A single histidine juts from an alanine-rich helix on our target, a hydrogenase maturation factor. Around it lie nonpolar side chains, charged residues and the edge of a strand, and this is where our antibody Fv sits.

Here is the target: MEKMYSYKGFEVTVKLLDVRAVSSEFTYGPPVGYVAEARICTAEPRRPIGVPIRLVAEGNRVFGTIDDALAAGFGAAQHAIDDRAAP

And here is our starting design: VH: QVQLVQSGAEVKKPGASVKVSCKASGYIFTSSAINWVRQATGQGLEWMGWIIVALKVAGYAQKFQGRVTMTRNTSISTAYMELSSLRSEDTAVYYCARNHNYFTDGAKNYWGQGTTVTVSS VL: QSVLTQPPSVSAAPGQKVTISCSGSSSKFDDYIVSWYQQLPGTAPKLLIYDNLIRRSGIPDRFSGSKSGTSATLGITGLQTGDEADYYCGTSGFNLPSSLVFGGGTKLTVL

Predicted structure:
Amino acid sequence: MEKMYSYKGFEVTVKLLDVRAVSSEFTYGPPVGYVAEARICTAEPRRPIGVPIRLVAEGNRVFGTIDDALAAGFGAAQHAIDDRAAP
Amino acid sequence: QVQLVQSGAEVKKPGASVKVSCKASGYIFTSSAINWVRQATGQGLEWMGWIIVALKVAGYAQKFQGRVTMTRNTSISTAYMELSSLRSEDTAVYYCARNHNYFTDGAKNYWGQGTTVTVSS
Amino acid sequence: QSVLTQPPSVSAAPGQKVTISCSGSSSKFDDYIVSWYQQLPGTAPKLLIYDNLIRRSGIPDRFSGSKSGTSATLGITGLQTGDEADYYCGTSGFNLPSSLVFGGGTKLTVL
């Protein structure tokens, strides 16, 4: 799953990586959690900045919901962008 | 005065873990990320990862994925880095830094004094 | 294994100038923002230059930064013996782990 955001003239892409239990019997149930992968691009011209990185919750925990993982990925990107603008 | 004060030197055996603390003062601890960087003797600087204090979100360099854990306790303005399954090549000085990615207002960049970790038999 | 290449050492006499280069292996280096750090013997690194060319408050104007094409340059004029240190370039992207990707470092000797 992947979601794009705009923030202060940058484009942010947050990709979710599913974490699933290893099983010999395949189920179509939801993942046990998610890891976020954030990428920031300039808007004009559109160019990726750096490499995508994996984000986890404190203590190496995975995010329990899609919404939490997306919020973490976008929040981390906003924090990085805002730190440039701080006085 | 912004200050980052780290815990004291550690001597560990291979296979053990080490947890280094970094106590921040002189700024709002939740306003910045804390980065962890190490330096083996006579070697260059190696970035390990960061924790975004306000968000409880960490990102790790691929080399350390699975061995490093970054945490923080905002009530005492302290960040922690724990490195597990230690090897002799993990012998280094470990720094915490109040730092700023791409965007850095240089006034916010401060480093701790370093914590020497020695891994030997 | 750094993606940023610096010369291992440079030297010059007091009062002279030096430049220290930092080059990327990719055409995407132009998109990166470069910082420069000074590490005096036995001390933690100290930020000198950020955002390619901006001196940190309190850094003398004899330190300068520039960036062009696939390389960045730290310039130091009016060399003093106290400038003898290791110098690192660093780049950051918005995404980890690139926020503090360091070059291999350059040892400056003032002879």
């Amino acid at each position: 799953m992947e979601k794009m955001y705009s923030y202060k003239g940058f484009e942010v892409t947050v990709k979710l990586l599913d974490v699933r239990a290893v099983s010999s019997e395949f189920t179509y149930g939801p993942p046990v959690g998610y890891v976020a992968e954030a990428r920031i691009c300039t808007a004009e011209p559109r160019r990726p900045i750096g490499v995508p990185i994996r984000l986890v919750a404190e203590g190496n925990r995975v995010f329990g919901t899609i919404d939490d993982a997306l919020a973490a990925g976008f929040g981390a990107a906003q924090h990085a962008i805002d730190d440039r603008a701080a006085p | 005065q912004v200050q980052l004060v780290q815990s004291g030197a550690e001597v560990k055996k291979p296979g053990a873990s080490v947890k280094v603390s970094c106590k921040a003062s002189g700024y709002i601890f939740t306003s910045s990320a804390i980065n962890w960087v190490r330096q083996a003797t006579g070697q260059g600087l190696e970035w390990m990862g960061w924790i975004i204090v306000a968000l409880k979100v960490a990102g790790y360099a691929q080399k350390f994925q699975g061995r490093v854990t970054m945490t923080r306790n905002t009530s005492i303005s302290t960040a922690y880095m724990e490195l597990s399954s230690l090897r002799s090549e993990d012998t280094a000085v470990y720094y915490c830094a109040r730092n700023h990615n791409y965007f850095t207002d240089g006034a916010k960049n401060y480093w701790g004094q370093g914590t020497t970790v020695t891994v030997s038999s | 294994q750094s993606v940023l290449t610096q010369p291992p050492s440079v030297s010059a006499a007091p009062g002279q100038k030096v430049t220290i280069s930092c080059s990327g292996s990719s055409s995407k280096f132009d998109d990166y923002i470069v910082s420069w750090y000074q590490q005096l013997p036995g001390t933690a690194p100290k930020l000198l230059i950020y955002d390619n060319l901006i001196r940190r408050s309190g850094i003398p104007d004899r330190f300068s930064g520039s960036k062009s094409g696939t390389s960045a340059t730290l310039g130091i004029t009016g060399l003093q013996t106290g400038d003898e240190a290791d110098y690192y370039c660093g780049t950051s992207g918005f995404n980890l782990p690139s926020s503090l990707v360091f070059g291999g470092g350059t040892k400056l000797t003032v002879l």

Every structure and outcome comes from comparing computer predictions, and nothing is measured. Numbering runs sequentially along each chain. I always label antibody residues heavy or light, so unlabelled ones belong to the target.

## Mutant 1

We begin with heavy N101G, light D31F and light N95S. Heavy N101 grazes A80, light D31 forms a salt bridge with R47, and light N95 hydrogen-bonds to the backbone of V51.

Predicted target engagement is comparable to that of the starting design, which we keep. Light F31 rests against R47 and light S95 against G50, so new packing may offset the lost polar bonds.

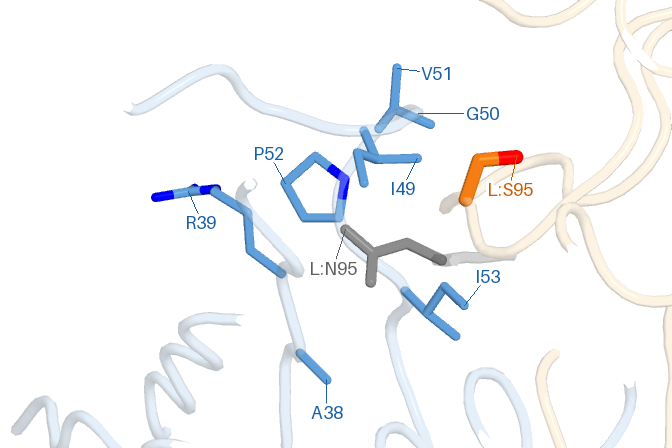
Light N95S near G50 and V51, with the old side chain gray, the new one orange and target residues blue. These views use one predicted model apiece and draw its polar contacts as dashes; the description keeps to bonds found in a majority of the models.

## Mutant 2

Next come heavy Y102R, at a CDR-H3 position without steady contact, and light P97V, where a CDR-L3 proline leans on I53.

Per the model, the pair probably boosts affinity, and we carry both forward. Heavy R102 reaches R84 and A85, while light V97 stays on I53. The arginine's reach may help, as may freeing the backbone from proline's ring, but we can't separate them.

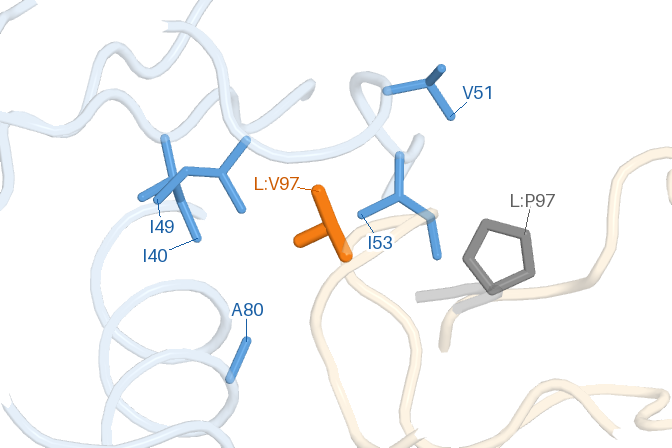
Light P97V near V51 and I53, with the old binder laid onto the new pose.

## Mutant 3

Now take heavy I28N, heavy D105W and light S98N. None of the original residues holds a steady contact with the target.

In terms of predicted binding, this is a step backward from the best design so far. Only light N98 reaches the target, brushing V51, and light F94 actually gains packing on F10, I40 and I81. The contacts don't explain the decline.

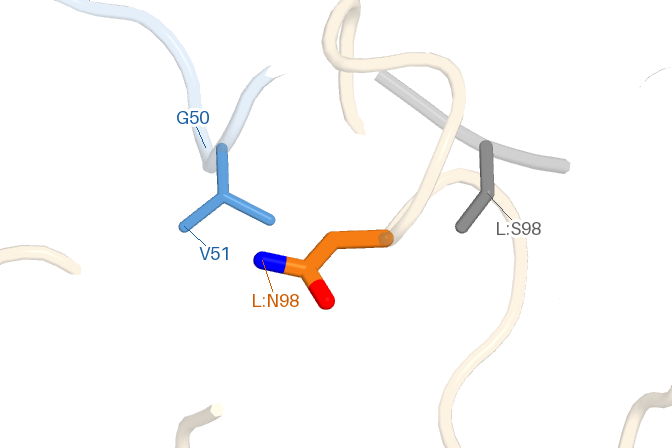
Light S98N beside G50 and V51, with the old binder laid onto the new pose.

## Mutant 4

Suppose we make just heavy D105W and light S98N, again replacing residues with no steady partner.

The pair is a predicted loss for binding. Neither new residue settles on the target, and the pose shifts, separating heavy V57 from A72 and breaking heavy R72's salt bridge with E58. So the decline doesn't require heavy I28N. Perhaps the bulky tryptophan reshapes CDR-H3.

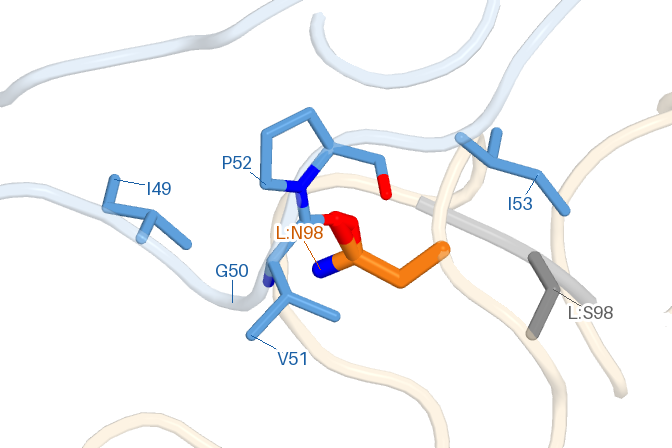
Light S98N and the stretch from I49 to I53, with the old binder laid onto the new pose.

## Mutant 5

Here we have heavy V57N, heavy R102Y and light D31P. Heavy V57, in CDR-H2, nestles among L55, F63 and A72. Heavy R102 lies against R84 and A85, and light D31 bonds with R47 and R84.

Where these mutations are made, computed affinity falls steeply, and no reliable pose emerges. A polar amide plausibly suits that greasy patch poorly, though proline also removes the charge that paired with R47.

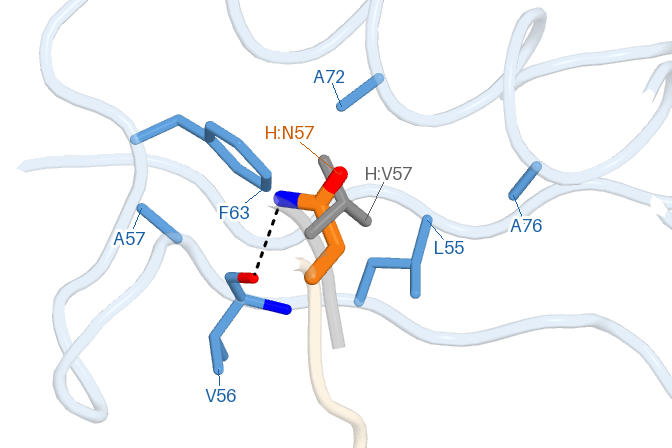
Heavy V57N with L55, F63 and A72.

## Mutant 6

Consider heavy K56R, heavy T104L and light S98N. Heavy K56 pairs backbone to backbone with E58, while the other two make no lasting contact.

Predicted target engagement improves on the best design so far, and all three stay. Heavy R56 keeps the backbone bond, heavy L104 finds no partner, and light N98 now lies against V51 and hydrogen-bonds to its backbone. That bond may help, but the same asparagine appears in two losing mutants alongside heavy D105W, so context seems to matter.

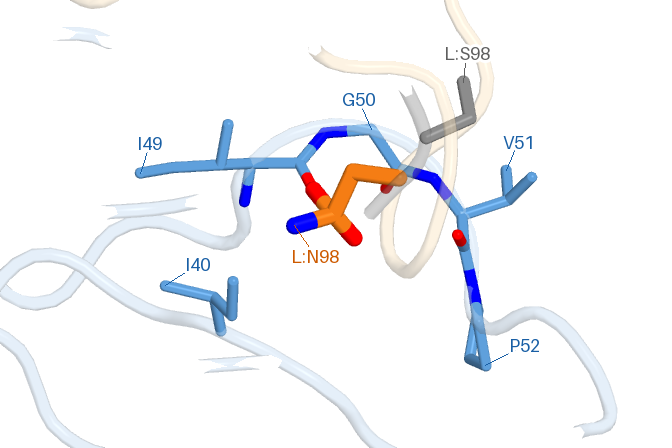
Light S98N near I49, G50 and V51, with the old binder laid onto the new pose.

## Mutant 7

Now we pair heavy N101G with light F94D. Heavy N101 makes a backbone hydrogen bond to D83, and light F94 presses its ring against I40 and I49.

For modelled binding, this is a long step backward. Both positions lose their contacts and the pose shifts. I suspect the aspartate, since burying a charge among isoleucines is costly and heavy N101G has already appeared in a neutral mutant.

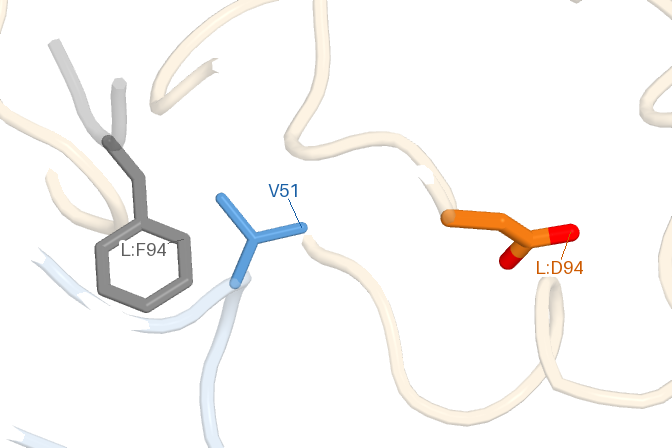
Light F94D with V51, with the old binder laid onto the new pose.

## Mutant 8

Let's try heavy S32N, heavy A33Q and heavy R102Y. In CDR-H1, heavy S32 skims our histidine, H79, and heavy A33 sits against it. Heavy R102 now only grazes D82 and D83.

The trio is a large predicted loss for binding, leaving no trustworthy pose to inspect. Larger side chains may crowd H79. The tyrosine seems a weaker suspect, because the starting design accommodates it.

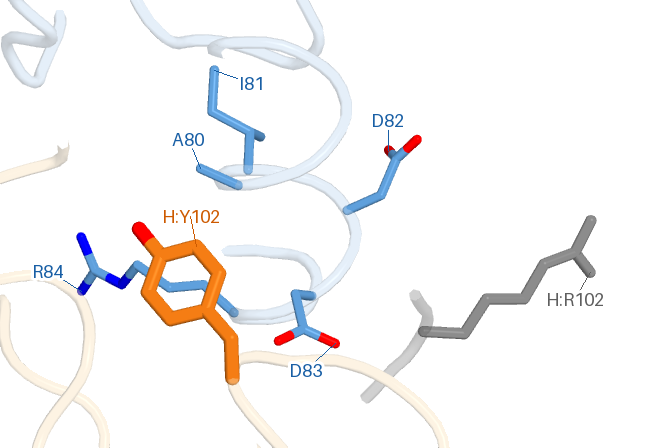
Heavy R102Y near D82, D83 and R84, with the mutant laid onto the earlier design's pose.

## Mutant 9

This one combines heavy A58N, light V97W and light S99W. Heavy A58 shares a backbone hydrogen bond with V56. Light V97 and light S99 just reach V51, and the valine also brushes I53.

With these mutations, expected affinity drops sharply, and the antibody can't be placed with confidence. Two tryptophans may be more than CDR-L3 can fit here, although the asparagine could also disturb the pairing with V56.

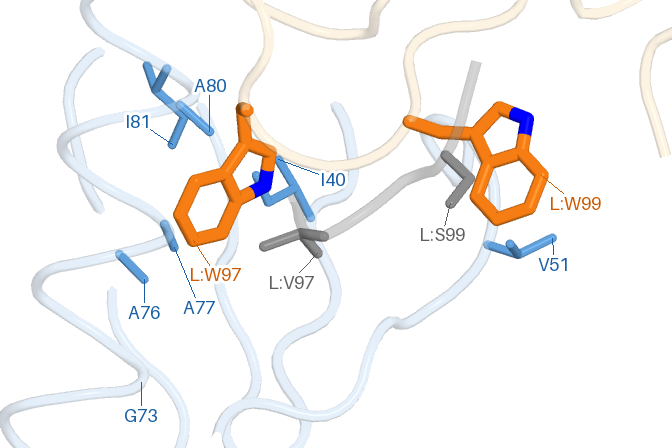
Light V97W and light S99W near I40, V51 and A76, with the mutant laid onto the earlier design's pose.

## Mutant 10

We turn to heavy A33H, heavy H100Y and light S27W. Heavy A33 rests on H79, heavy H100 lightly touches D83, and light S27 has no steady partner.

Predicted target engagement is reduced relative to the best design so far. Heavy H33 trades H79 for a hydrogen bond to D83, and neither heavy Y100 nor light W27 engages. A polar bond that competes with water may not repay the lost packing.

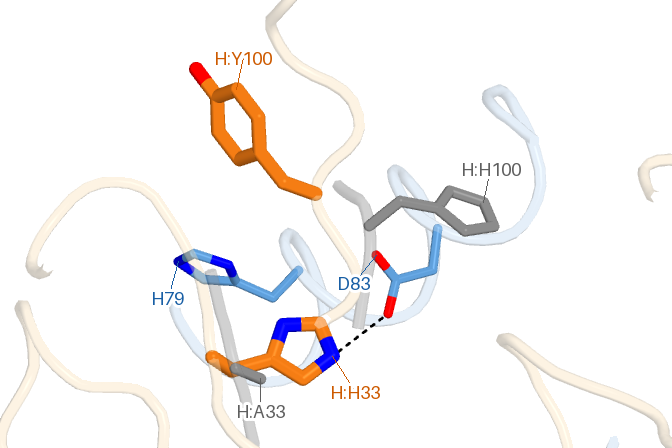
Heavy H100Y and heavy A33H with H79 and D83.

## Mutant 11

Next are heavy A33N, heavy G59S and light V97E. The alanine contacts H79, the glycine skims R54 and L55, and the valine brushes V51 and I53.

According to the model, these probably lower affinity. In a shifted pose, heavy S59 bonds to the backbone of R54 and light E97 lies on I53, but heavy N33 hardly reaches H79 and light N98 loses its packing on V51. Charge beside I53 may be costly, as may enlarging heavy A33.

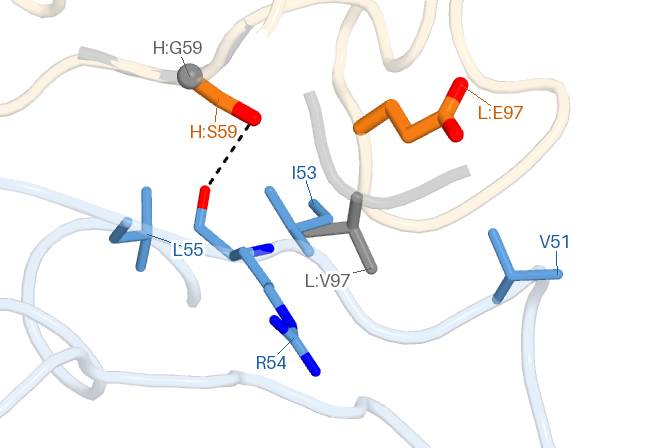
Light V97E and heavy G59S near I53 and R54, with the old binder laid onto the new pose.

## Mutant 12

Now for three glycines: heavy N101G, heavy F103G and light S99G. Heavy N101 has its backbone bond to D83, while heavy F103 grazes D82 and light S99 grazes V51.

In terms of predicted binding, this is an improvement, and we keep all three. The glycines themselves touch little, but heavy W50 gains packing on I53, light D31 on I49 and light F94 on F10. Light N98 gives up its packing on V51, and light V97 now pairs with the backbone of I53. Glycine's small size and flexibility may let its neighbours settle closer.

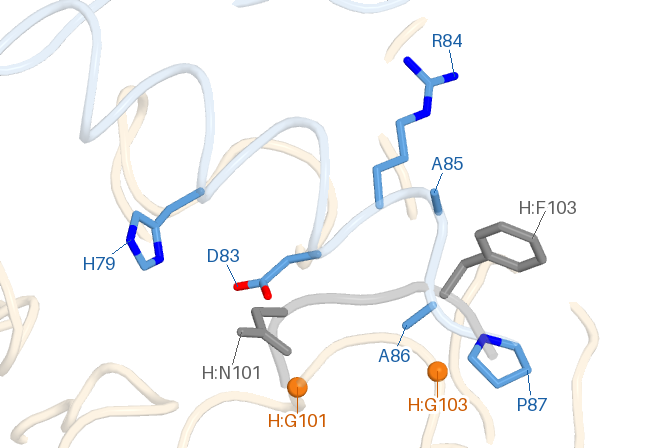
Heavy N101G and heavy F103G near H79, D83 and R84.

## Mutant 13

Take heavy T30I, light Y32F and light S92L. Of the original residues, only light Y32 has a steady contact, against G50.

The combination is a computed loss for binding. None of the new side chains engages, while heavy W50 leaves I53 and light F94 leaves F10. The tyrosine's hydroxyl may help position its ring, though either other mutation could be responsible.

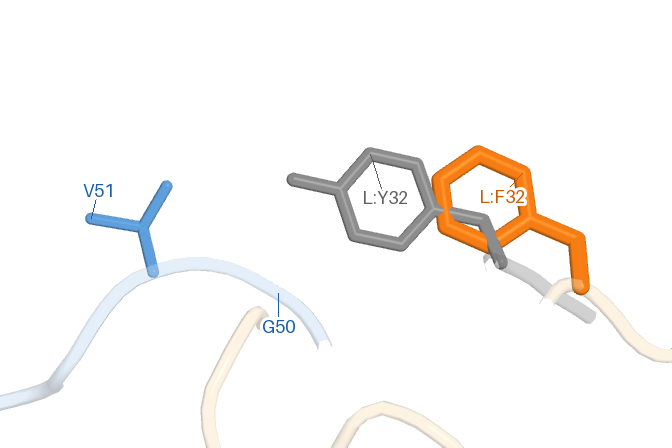
Light Y32F beside G50 and V51.

## Mutant 14

Here are light L53N and light G93D. The leucine, in CDR-L2, has no regular contact, and the glycine, in CDR-L3, just touches A80.

Once these mutations are made, predicted affinity plunges. Light D93 gains a salt bridge with R84, and light N53 stays unengaged. Yet heavy N99 loses its bond to D83, heavy Y60 its packing on N60, and light D31 its packing on I49. Fitting a side chain beside the helix may cost more than the bridge returns.

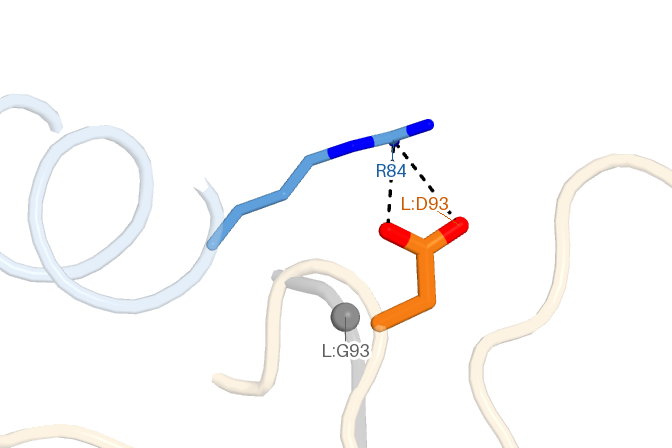
Light G93D with R84.

## Mutant 15

Now consider light Y32F, light N52D and light F94S. The tyrosine lies on G50, the asparagine has no steady contact, and the phenylalanine is enclosed by F10, I40, I49, A80, I81 and R84.

Modelled target engagement is weaker than in the best design so far. Light S94 only skims I49 and R84, light F32 loses G50, and light D52 finds no partner. Serine is probably too small and polar for the pocket, though light Y32F may share the blame.

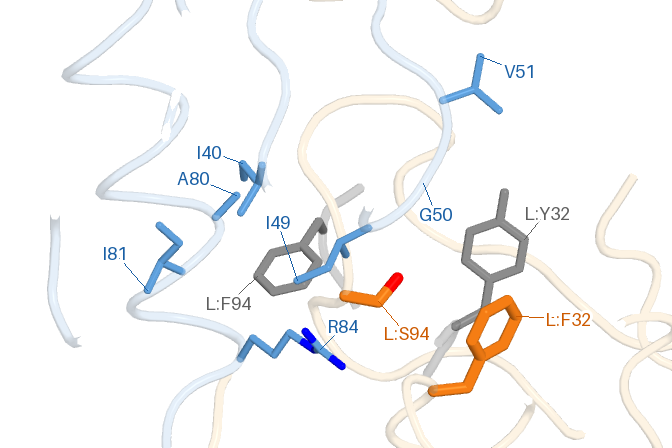
Light F94S and light Y32F with I40, I49, G50 and R84.

## Mutant 16

We come to heavy R102P, light V97F and light N98T. Heavy R102 brushes D83 and A86. Light V97 fits against A38, I40 and A76 while pairing with the backbone of I53, and light N98 bonds to the backbone of I49 and rests on G50.

Per the model, these mutations probably lower affinity a great deal. Heavy P102 meets A80, but both new light-chain residues lose their hold, and light F94 leaves A80. The ring may be too big for the valine's niche, and threonine too short to replace the asparagine's bond.

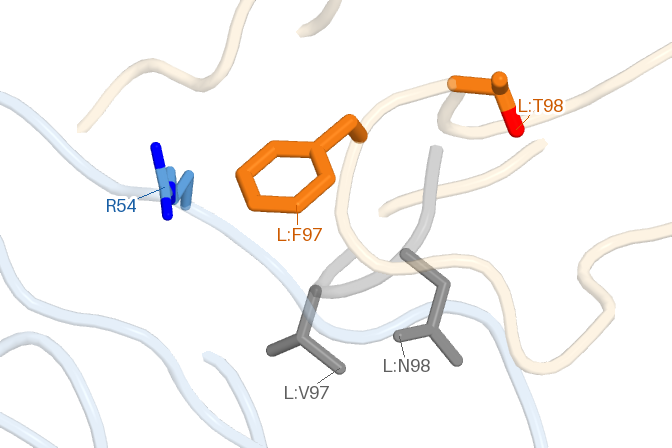
Light V97F and light N98T with R54, with the old binder laid onto the new pose.

## What the predictions favor

The best design overall is mutant 12. It carries heavy K56R, N101G, Y102R, F103G and T104L, with light P97V, S98N and S99G. It is predicted to bind far better than the start, with moderate confidence in its interface.

Here is its sequence: VH: QVQLVQSGAEVKKPGASVKVSCKASGYIFTSSAINWVRQATGQGLEWMGWIIVALRVAGYAQKFQGRVTMTRNTSISTAYMELSSLRSEDTAVYYCARNHGRGLDGAKNYWGQGTTVTVSS VL: QSVLTQPPSVSAAPGQKVTISCSGSSSKFDDYIVSWYQQLPGTAPKLLIYDNLIRRSGIPDRFSGSKSGTSATLGITGLQTGDEADYYCGTSGFNLVNGLVFGGGTKLTVL

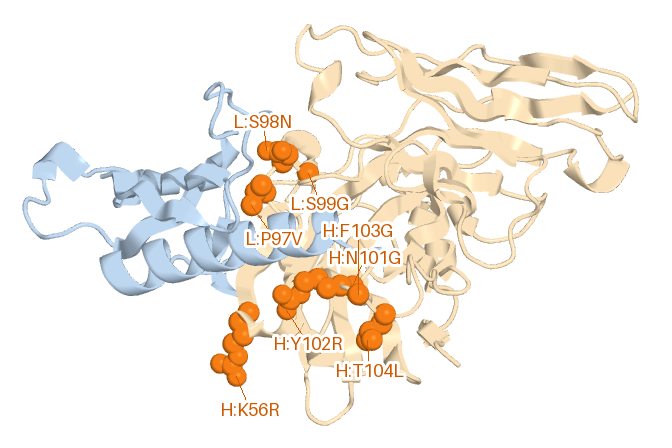
The final complex, with the target pale blue, the binder pale orange and side chains that differ from the start as orange spheres.

So what does this target want? The predictions favor a CDR-L3 that fills the nonpolar surface beside the helix: an aromatic ring at light 94, a compact hydrophobic side chain at light 97, and an amide at light 98 to reach the target's backbone. Nearby, light D31 pairs with R47, and a tyrosine at light 32 covers G50.

On the heavy side, they favor backbone pairing from heavy 56 and 58 to E58 and V56, with nonpolar residues at heavy 50, 52 and 57. Small residues seem to suit heavy 33 and light 93, and glycines at heavy 101, heavy 103 and light 99 help as a group.

Because the mutations come in combinations, these preferences remain inferences. They argue against polar replacements at heavy 57 and light 94, bulk or charge at light 97, and crowding near H79 and A80, even when that brings a new hydrogen bond or salt bridge.